Shaping a minibinder for a DUF736 domain-containing protein

A methionine at the very start of the target, a DUF736 domain-containing protein, offers a flexible, oily side chain beside a site built from strands and charged loops. The binder is a helical protein of 79 residues. All structures and binding changes here come from computer modelling, with nothing measured.

Target sequence: MATIGTFSRTDNGYAGSVKTLTLNVKSVKFVPAEGETENGPDFRVFAGTTEFGAAWKKKSDKGNAYLSVKLDDPSFPAPIYASLVESDEDMALIWSRRRAAA

Starting binder: MKFKKLSYEEKEAFLKEKFRELFIREVGDPALADEFIDWVDKNKEALVDFFIDWYDEEDGTDEDLREFFEFLLEEFRSS

A model of the two together, with the target as the first chain:
Amino acid sequence: MATIGTFSRTDNGYAGSVKTLTLNVKSVKFVPAEGETENGPDFRVFAGTTEFGAAWKKKSDKGNAYLSVKLDDPSFPAPIYASLVESDEDMALIWSRRRAAA
Amino acid sequence: MKFKKLSYEEKEAFLKEKFRELFIREVGDPALADEFIDWVDKNKEALVDFFIDWYDEEDGTDEDLREFFEFLLEEFRSS
Repeated sequence: MATIGTFSRTDNGYAGSVKTLTLNVKSVKFVPAEGETENGPDFRVFAGTTEFGAAWKKKSDKGNAYLSVKLDDPSFPAPIYASLVESDEDMALIWSRRRAAA
Repeated sequence: MKFKKLSYEEKEAFLKEKFRELFIREVGDPALADEFIDWVDKNKEALVDFFIDWYDEEDGTDEDLREFFEFLLEEFRSS
């Protein structure tokens, strides 16, 4: 499990950065998705004007909210799955290796 | 599977006992381990709650638990 990004809350979403060995995206935004289907994402994730991800609101059993995040781009060998979770005063984008594709 | 059968309170207690055990093993100070657990309770409730949910849903391993502990320990040492 690793922190691959840090984000601050904005009026409508979140803004921050994503960094891995191959990614260094300094201006990442989570923007509320509008006019969705029932199963569509709650946020779309942008690097500048390039959309490369989506996020869904989740709640833990205790009722604390977090985001389930999928990042995907043609340049990625596979999608990146992570969670955006409150940690101290900011939000941490936390990656863990999934055991099996769902 | 055993973890999935536990109540939330039992899951939380299980994780904290594991965190205490790991802390004493790696740091060697039982009194400081109590301070660490108190600090986690005060400052990291949302993160621990997320981890419990994730660990349960993803059938987490001992390695996943140890990695989360190391993350918390590093935060604690920086605070």

Each variant is compared with the parent, the best design so far. Changes are always in the binder, and the residues they touch belong to the target.

Problem: F50N replaces a helix 2 ring that rests on target Tyr66, Ser83 and Val85. True or false: variant and parent are predicted to bind about equally.

Solution: False; the variant does worse and has no reliable modelled position. Small, polar asparagine probably cannot cover this largely hydrophobic patch.

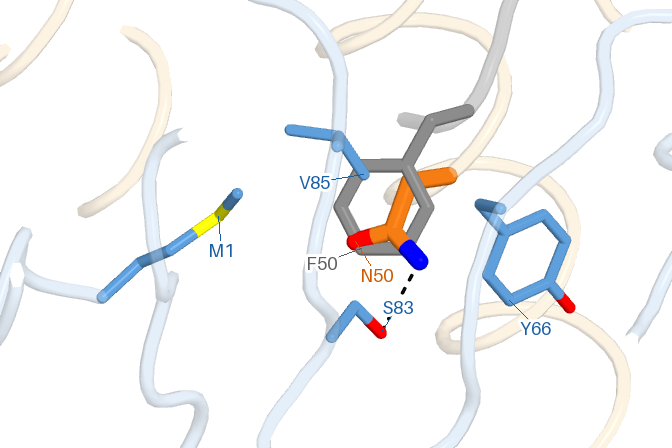
F50N near target Tyr66, Ser83 and Val85, with the old side chain gray, the new one orange and target residues blue. The close-ups each come from a single predicted structure, whose polar contacts are dashed; some don't hold up in repeat predictions, and the text doesn't count them.

Problem: In helix 2, Asn43 grazes target Asp88, while Asp53 touches Ser60, hydrogen-bonds to Tyr66 and sits near Asp61. How does N43K with D53H compare in predicted affinity?

Solution: It outperforms the parent and takes its place. Lys43 makes a salt bridge and backbone hydrogen bond with Asp88. His53 lies against Ser60, Asp61 and Tyr66, hydrogen-bonding to Asp61. Both changes plausibly suit these acidic loops.

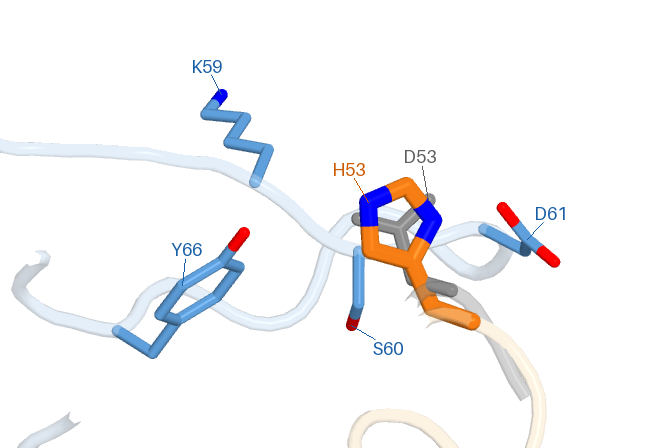
D53H near target Ser60, Asp61 and Tyr66.

Problem: In helix 3, Asp64 pairs with target Arg99 and Glu67 hydrogen-bonds to the Met1 backbone. Do D64F and E67Y improve predicted binding?

Solution: No, it is far worse, with no dependable placement. Aromatic rings are probably poor substitutes for acids facing this arginine-rich region.

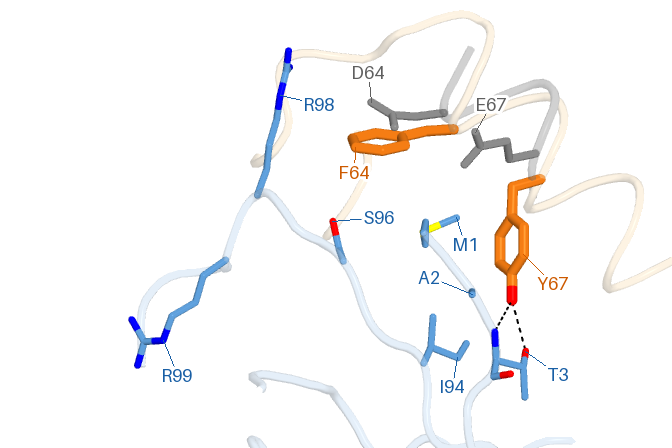
E67Y and D64F near target Met1, Arg98 and Arg99.

Problem: K43R alters the partner of target Asp88, and E67D shortens the acid reaching the Met1 backbone. Is the pair neutral for predicted binding?

Solution: Yes, and the parent stays. Arg43 keeps lysine's contacts, while Asp67 has no lasting partner, suggesting that this backbone bond is dispensable here.

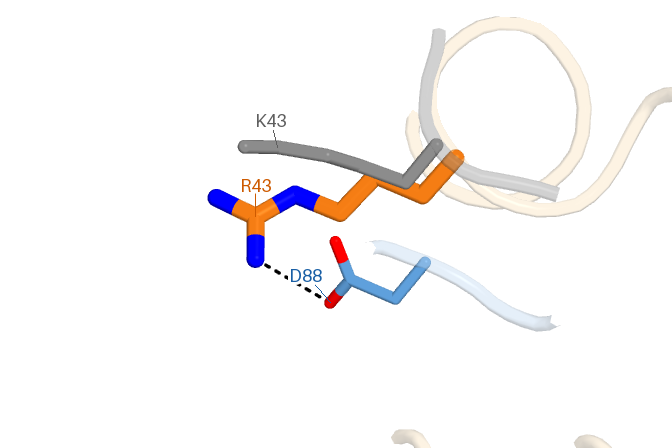
K43R beside target Asp88.

Problem: Ala46 touches target Asn64, Asp49 hydrogen-bonds along the Ser60 to Asn64 turn, and Phe71 rests on Thr3. Would A46E, D49Q and F71K together be expected to beat the parent?

Solution: Probably not; they fall far short, and no convincing complex forms. Disrupted hydrogen bonds or newly buried charges could be responsible.

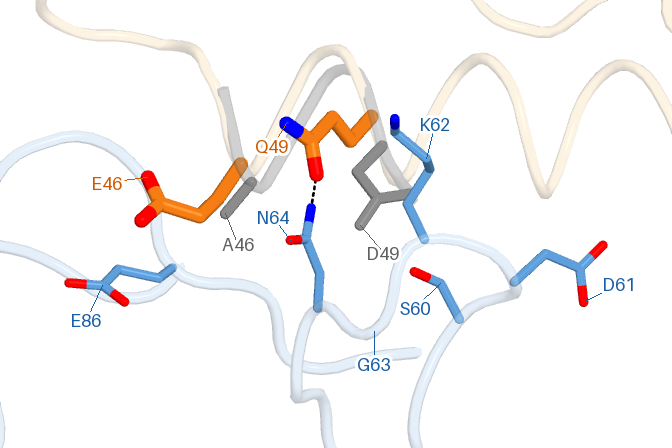
D49Q and A46E near target Ser60, Asp61, Asn64 and Glu86.

Problem: A46S changes the alanine against target Asn64, and F50L the ring on Met1, Tyr66, Ser83 and Val85. True or false: predicted binding stays about equal.

Solution: False; it is worse. Ser46 touches Glu86 instead, and Leu50 keeps only Tyr66 and Val85. Leucine may be too small for the patch.

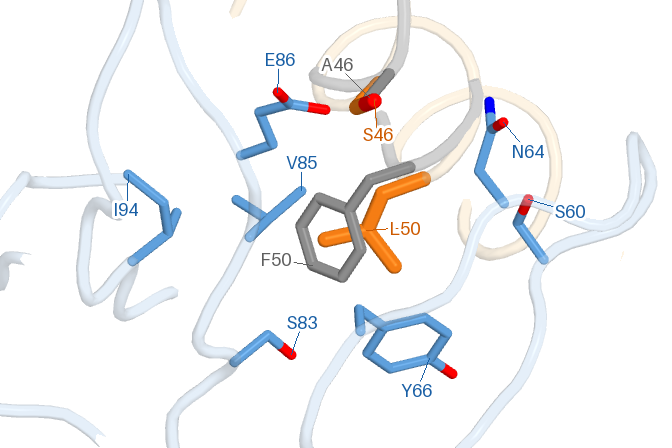
F50L and A46S near target Asn64, Tyr66, Val85 and Glu86.

Problem: Leu47 lies on target Val85, Phe50 covers the Tyr66 patch, and loop residue Asp59 brushes Arg99. Where do L47F, F50Y and D59S leave predicted affinity?

Solution: Short of the parent. Phe47 adds Ile94, Tyr50 hydrogen-bonds to Ser83 but leaves Met1, and Ser59 makes a backbone bond with Arg98. These contacts do not readily explain the decline.

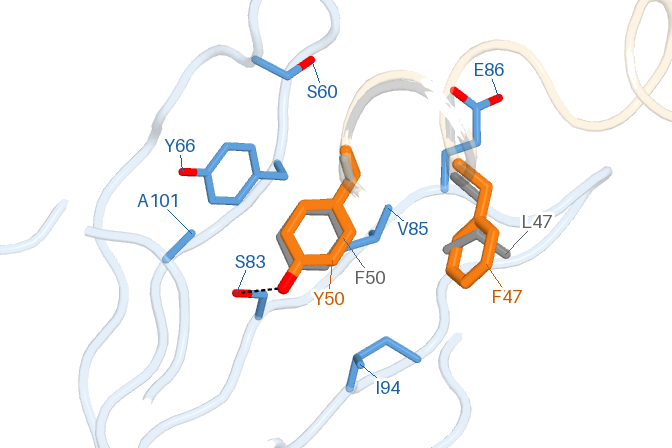
F50Y and L47F near target Tyr66, Ser83, Val85 and Ile94.

Problem: Phe71, in helix 3, rests on target Thr3. Is binding predicted to be better with F71I?

Solution: Yes, far better, making this the parent. Ile71 settles against Met1 and Ala2, while binder Glu67 gains a salt bridge to Arg97 and binder Glu75 a hydrogen bond to Ser87. The smaller, branched side chain probably lets the helix sit more snugly.

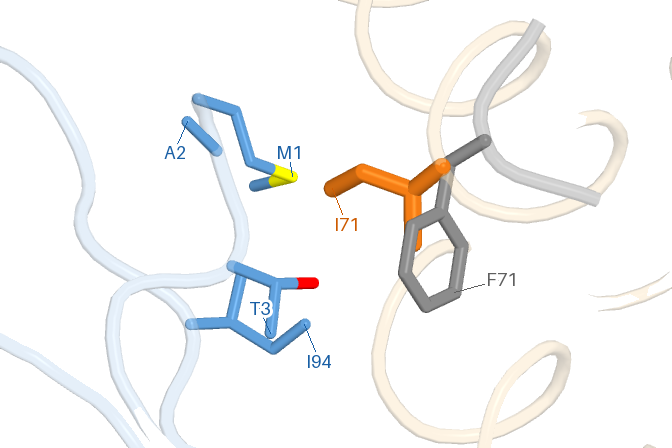
F71I near target Met1, Ala2 and Thr3.

Problem: Lys44 hydrogen-bonds to target Ser87, and Asp56 has no consistent partner. Are K44R and D56T neutral in the model?

Solution: Yes, so the parent remains. Arg44 keeps the bond and leans on Ser87 and Asp88, while Thr56 stays free. Binder Lys43 loses contacts with Asp88, perhaps cancelling any gain.

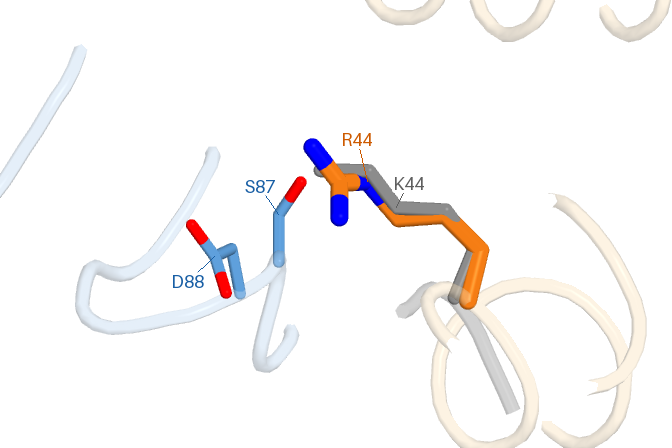
K44R beside target Ser87 and Asp88.

Problem: Neither Asp59 nor helix 3's Leu73 steadily touches the target. If built, would a D59G, L73K variant be expected to beat the parent?

Solution: Probably not; it falls short. Neither new residue engages the target, so contacts offer no explanation. A looser loop or weakened binder core is possible.

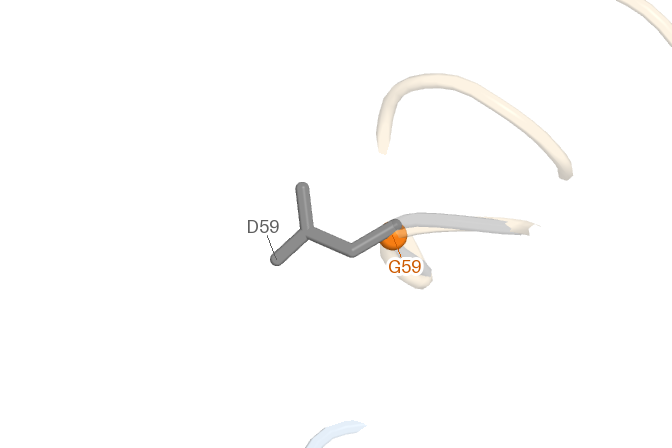
D59G, with no target residue close enough to draw.

Problem: Helix 1's Tyr8 lies on target Asp61 and Lys62, Leu47 meets Val85 and the Glu86 backbone, and Glu75 hydrogen-bonds to Ser87. True or false: Y8D, L47F and E75D leave predicted binding about equal.

Solution: False; it is far worse. Phe47 adds Ser87 and Ile94, but Asp8 puts negative charge near Asp61 and Asp75 scarcely reaches Ser87. Repulsion and lost reach may both contribute.

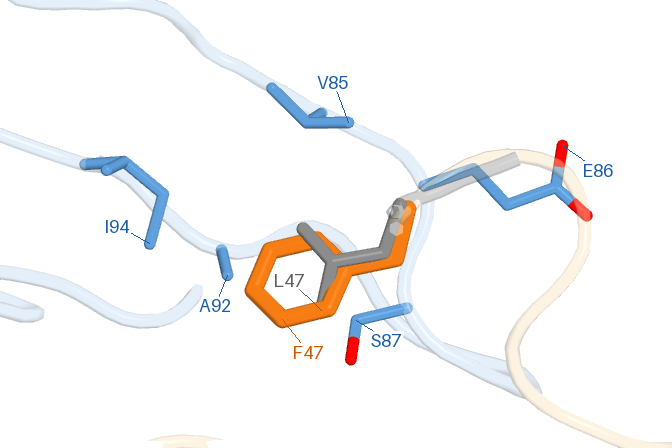
L47F near target Val85, Ser87 and Ile94.

Problem: Phe50 covers target Tyr66, Ser83 and Val85, and Glu67 holds Met1 and Arg97. How does F50Q with E67W compare in predicted affinity?

Solution: It falls far short, with no trustworthy docking. Losing a hydrophobic anchor and a salt bridge together is the likely reason.

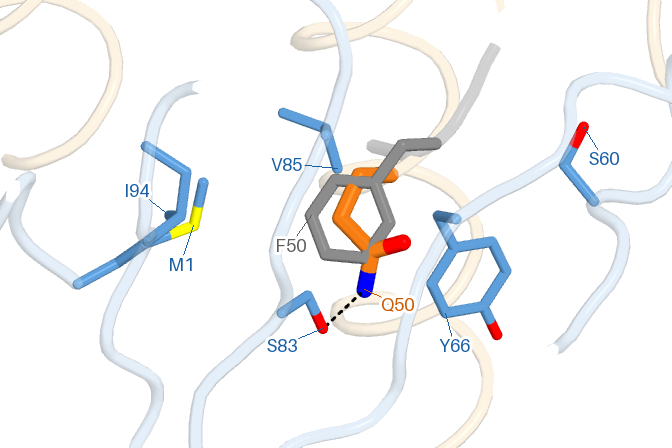
F50Q near target Tyr66, Ser83 and Val85.

Problem: Ala46 touches target Asn64 and Glu86, and helix 3's Phe68 touches Met1. Do A46R and F68V strengthen predicted binding?

Solution: No, it is far worse. Arg46 hydrogen-bonds to Asn64 and pairs with Glu86, but Val68 hardly reaches Met1, and binder Asp49 loses part of its grip. Lost packing or crowding may outweigh the new bonds.

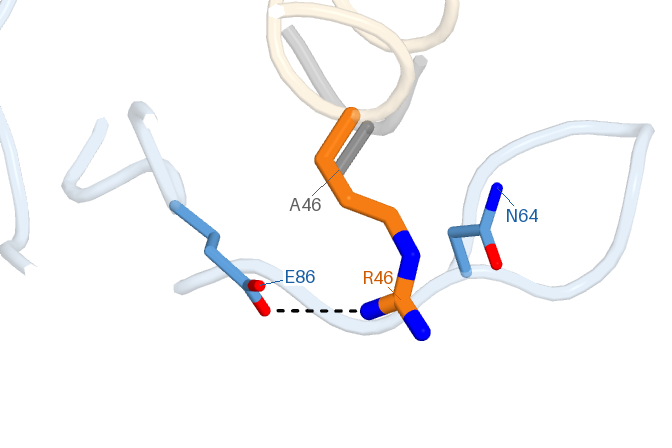
A46R beside target Asn64 and Glu86.

Problem: The binder's own Met1 and Asp62 lack steady target contacts, while Phe50 covers target Tyr66, Ser83 and Val85. Are M1S, F50W and D62E neutral for predicted binding?

Solution: No, they are beneficial, and all pass into the new parent. Trp50 keeps the patch, adds target Met1 and Ile94, and hydrogen-bonds to Ser83. Ser1 and Glu62 stay free, so the broader ring is the likeliest cause, though it is not tested alone.

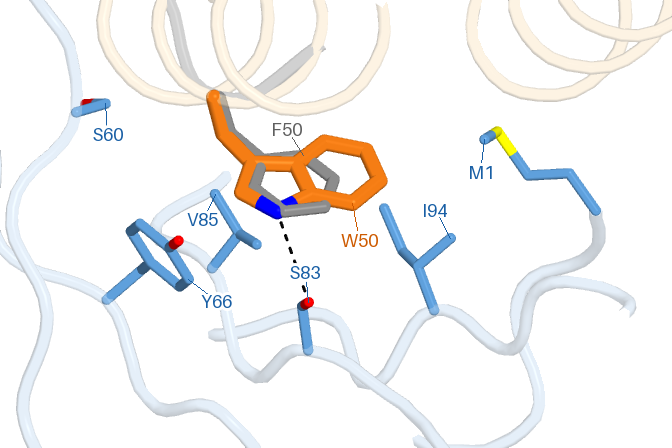
F50W near target Met1, Tyr66, Ser83, Val85 and Ile94.

Problem: Asp49 hydrogen-bonds to target Ser60, Asn64 and the backbone of Asp61 and Lys62, despite Asp61's like charge. Would D49H be expected to beat the parent?

Solution: Probably not; it falls short. His49 merely rests on Lys62 and Asn64. The carboxylate's hydrogen bonds appear to be worth more than the repulsion costs.

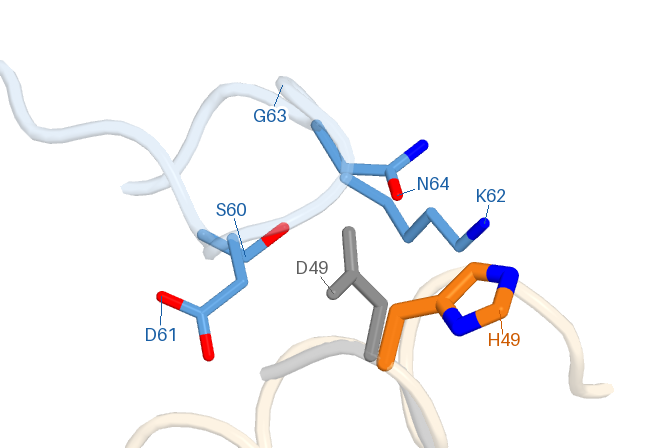
D49H near target Ser60, Asp61, Lys62 and Asn64.

Problem: Tyr8 lies on target Asp61 and Lys62, and His53 on Ser60, Asp61 and Tyr66. True or false: Y8D with H53Q is predicted to bind about equally.

Solution: False; it is worse. Asp8 loses contact, and Gln53 bonds to the Asp61 backbone but leaves Tyr66. The missing rings probably leave this turn less well held.

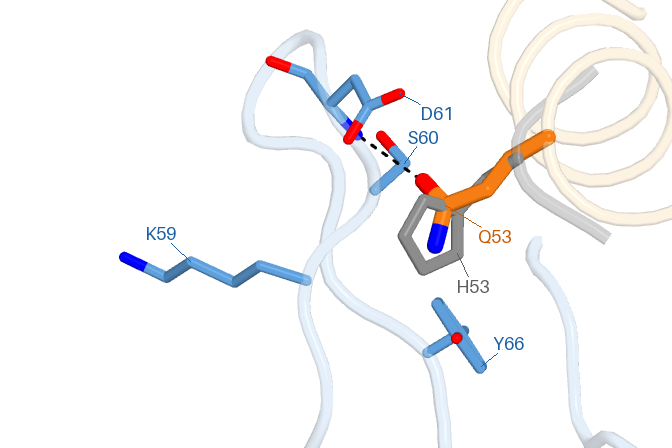
H53Q near target Ser60, Asp61 and Tyr66.

Problem: Ile71 nestles against target Met1 and Ala2. How does I71R fare in predicted affinity?

Solution: It falls far below the parent. Arg71 only skims those residues, and binder Glu75 loses its bond to Ser87. A long, charged side chain seems ill suited to this oily spot.

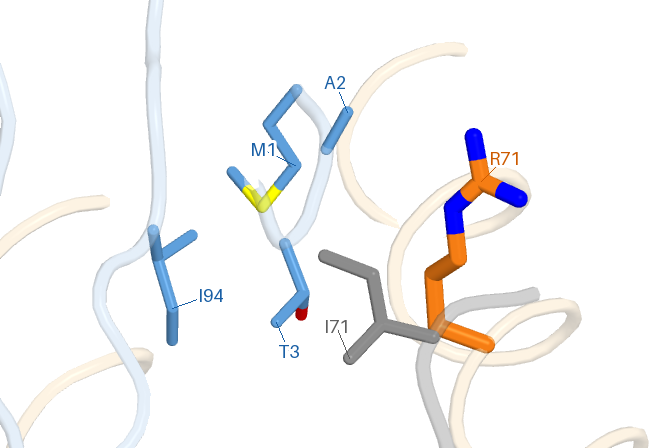
I71R near target Met1 and Ala2.

Problem: Ala46 sits against target Asn64 and Glu86. Does A46V improve modelled binding?

Solution: No, it is about the same, and alanine stays. Val46 touches the same residues, so modest extra bulk seems tolerated without adding anything.

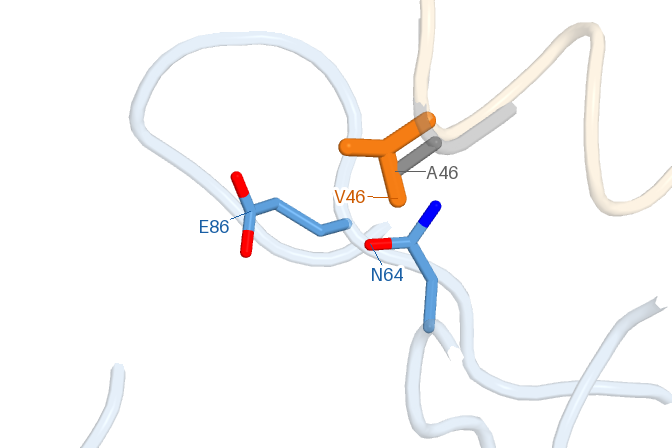
A46V beside target Asn64 and Glu86.

Problem: Ala46 meets target Asn64 and Glu86, Glu58 grazes Arg98, and Glu75 hydrogen-bonds to Ser87. Are A46Q, E58D and E75I neutral for predicted binding?

Solution: No, they are strongly detrimental. Gln46 keeps its neighbours and Asp58 pairs with Arg98, but Ile75 cannot make the Ser87 bond and binder Lys43 loses contacts with Asp88. A weaker hold on that edge may be the cause.

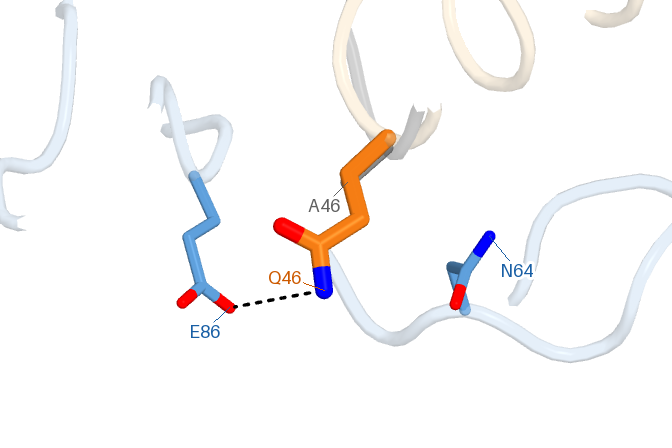
A46Q beside target Asn64 and Glu86.

The best design carries M1S, N43K, F50W, D53H, D62E and F71I, and is predicted to bind far better than the start, with a confidently modelled interface.

Final binder: SKFKKLSYEEKEAFLKEKFRELFIREVGDPALADEFIDWVDKKKEALVDWFIHWYDEEDGTEEDLREFFEILLEEFRSS

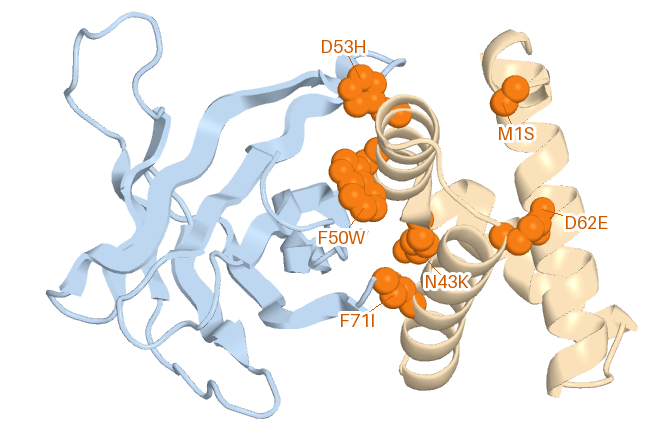
The final complex, with the target pale blue, the binder pale orange and side chains that differ from the start as orange spheres.

The predictions favor hydrophobic cover at the centre: a large aromatic at binder position 50, best as tryptophan, over target Tyr66, Val85 and Ile94, and isoleucine at 71 against target Met1 and Ala2. Binder Phe51, Trp54 and Phe68 also surround that methionine. At the rim, they favor aspartate at 49 for the target's Ser60 to Asn64 turn. Evidence from combined changes also supports binder Tyr8 and His53 beside that turn, a positive side chain at 43 facing target Asp88, Glu67 facing target Arg97, Glu75 reaching target Ser87, and a small residue at 46.

They disfavor smaller or polar replacements at 50, a charge at 71 and losing the carboxylate at 49. Variants with an aromatic at 67, phenylalanine at 47 or a long side chain at 46 also fare poorly, though always alongside other changes, and a new salt bridge does not guarantee better predicted binding.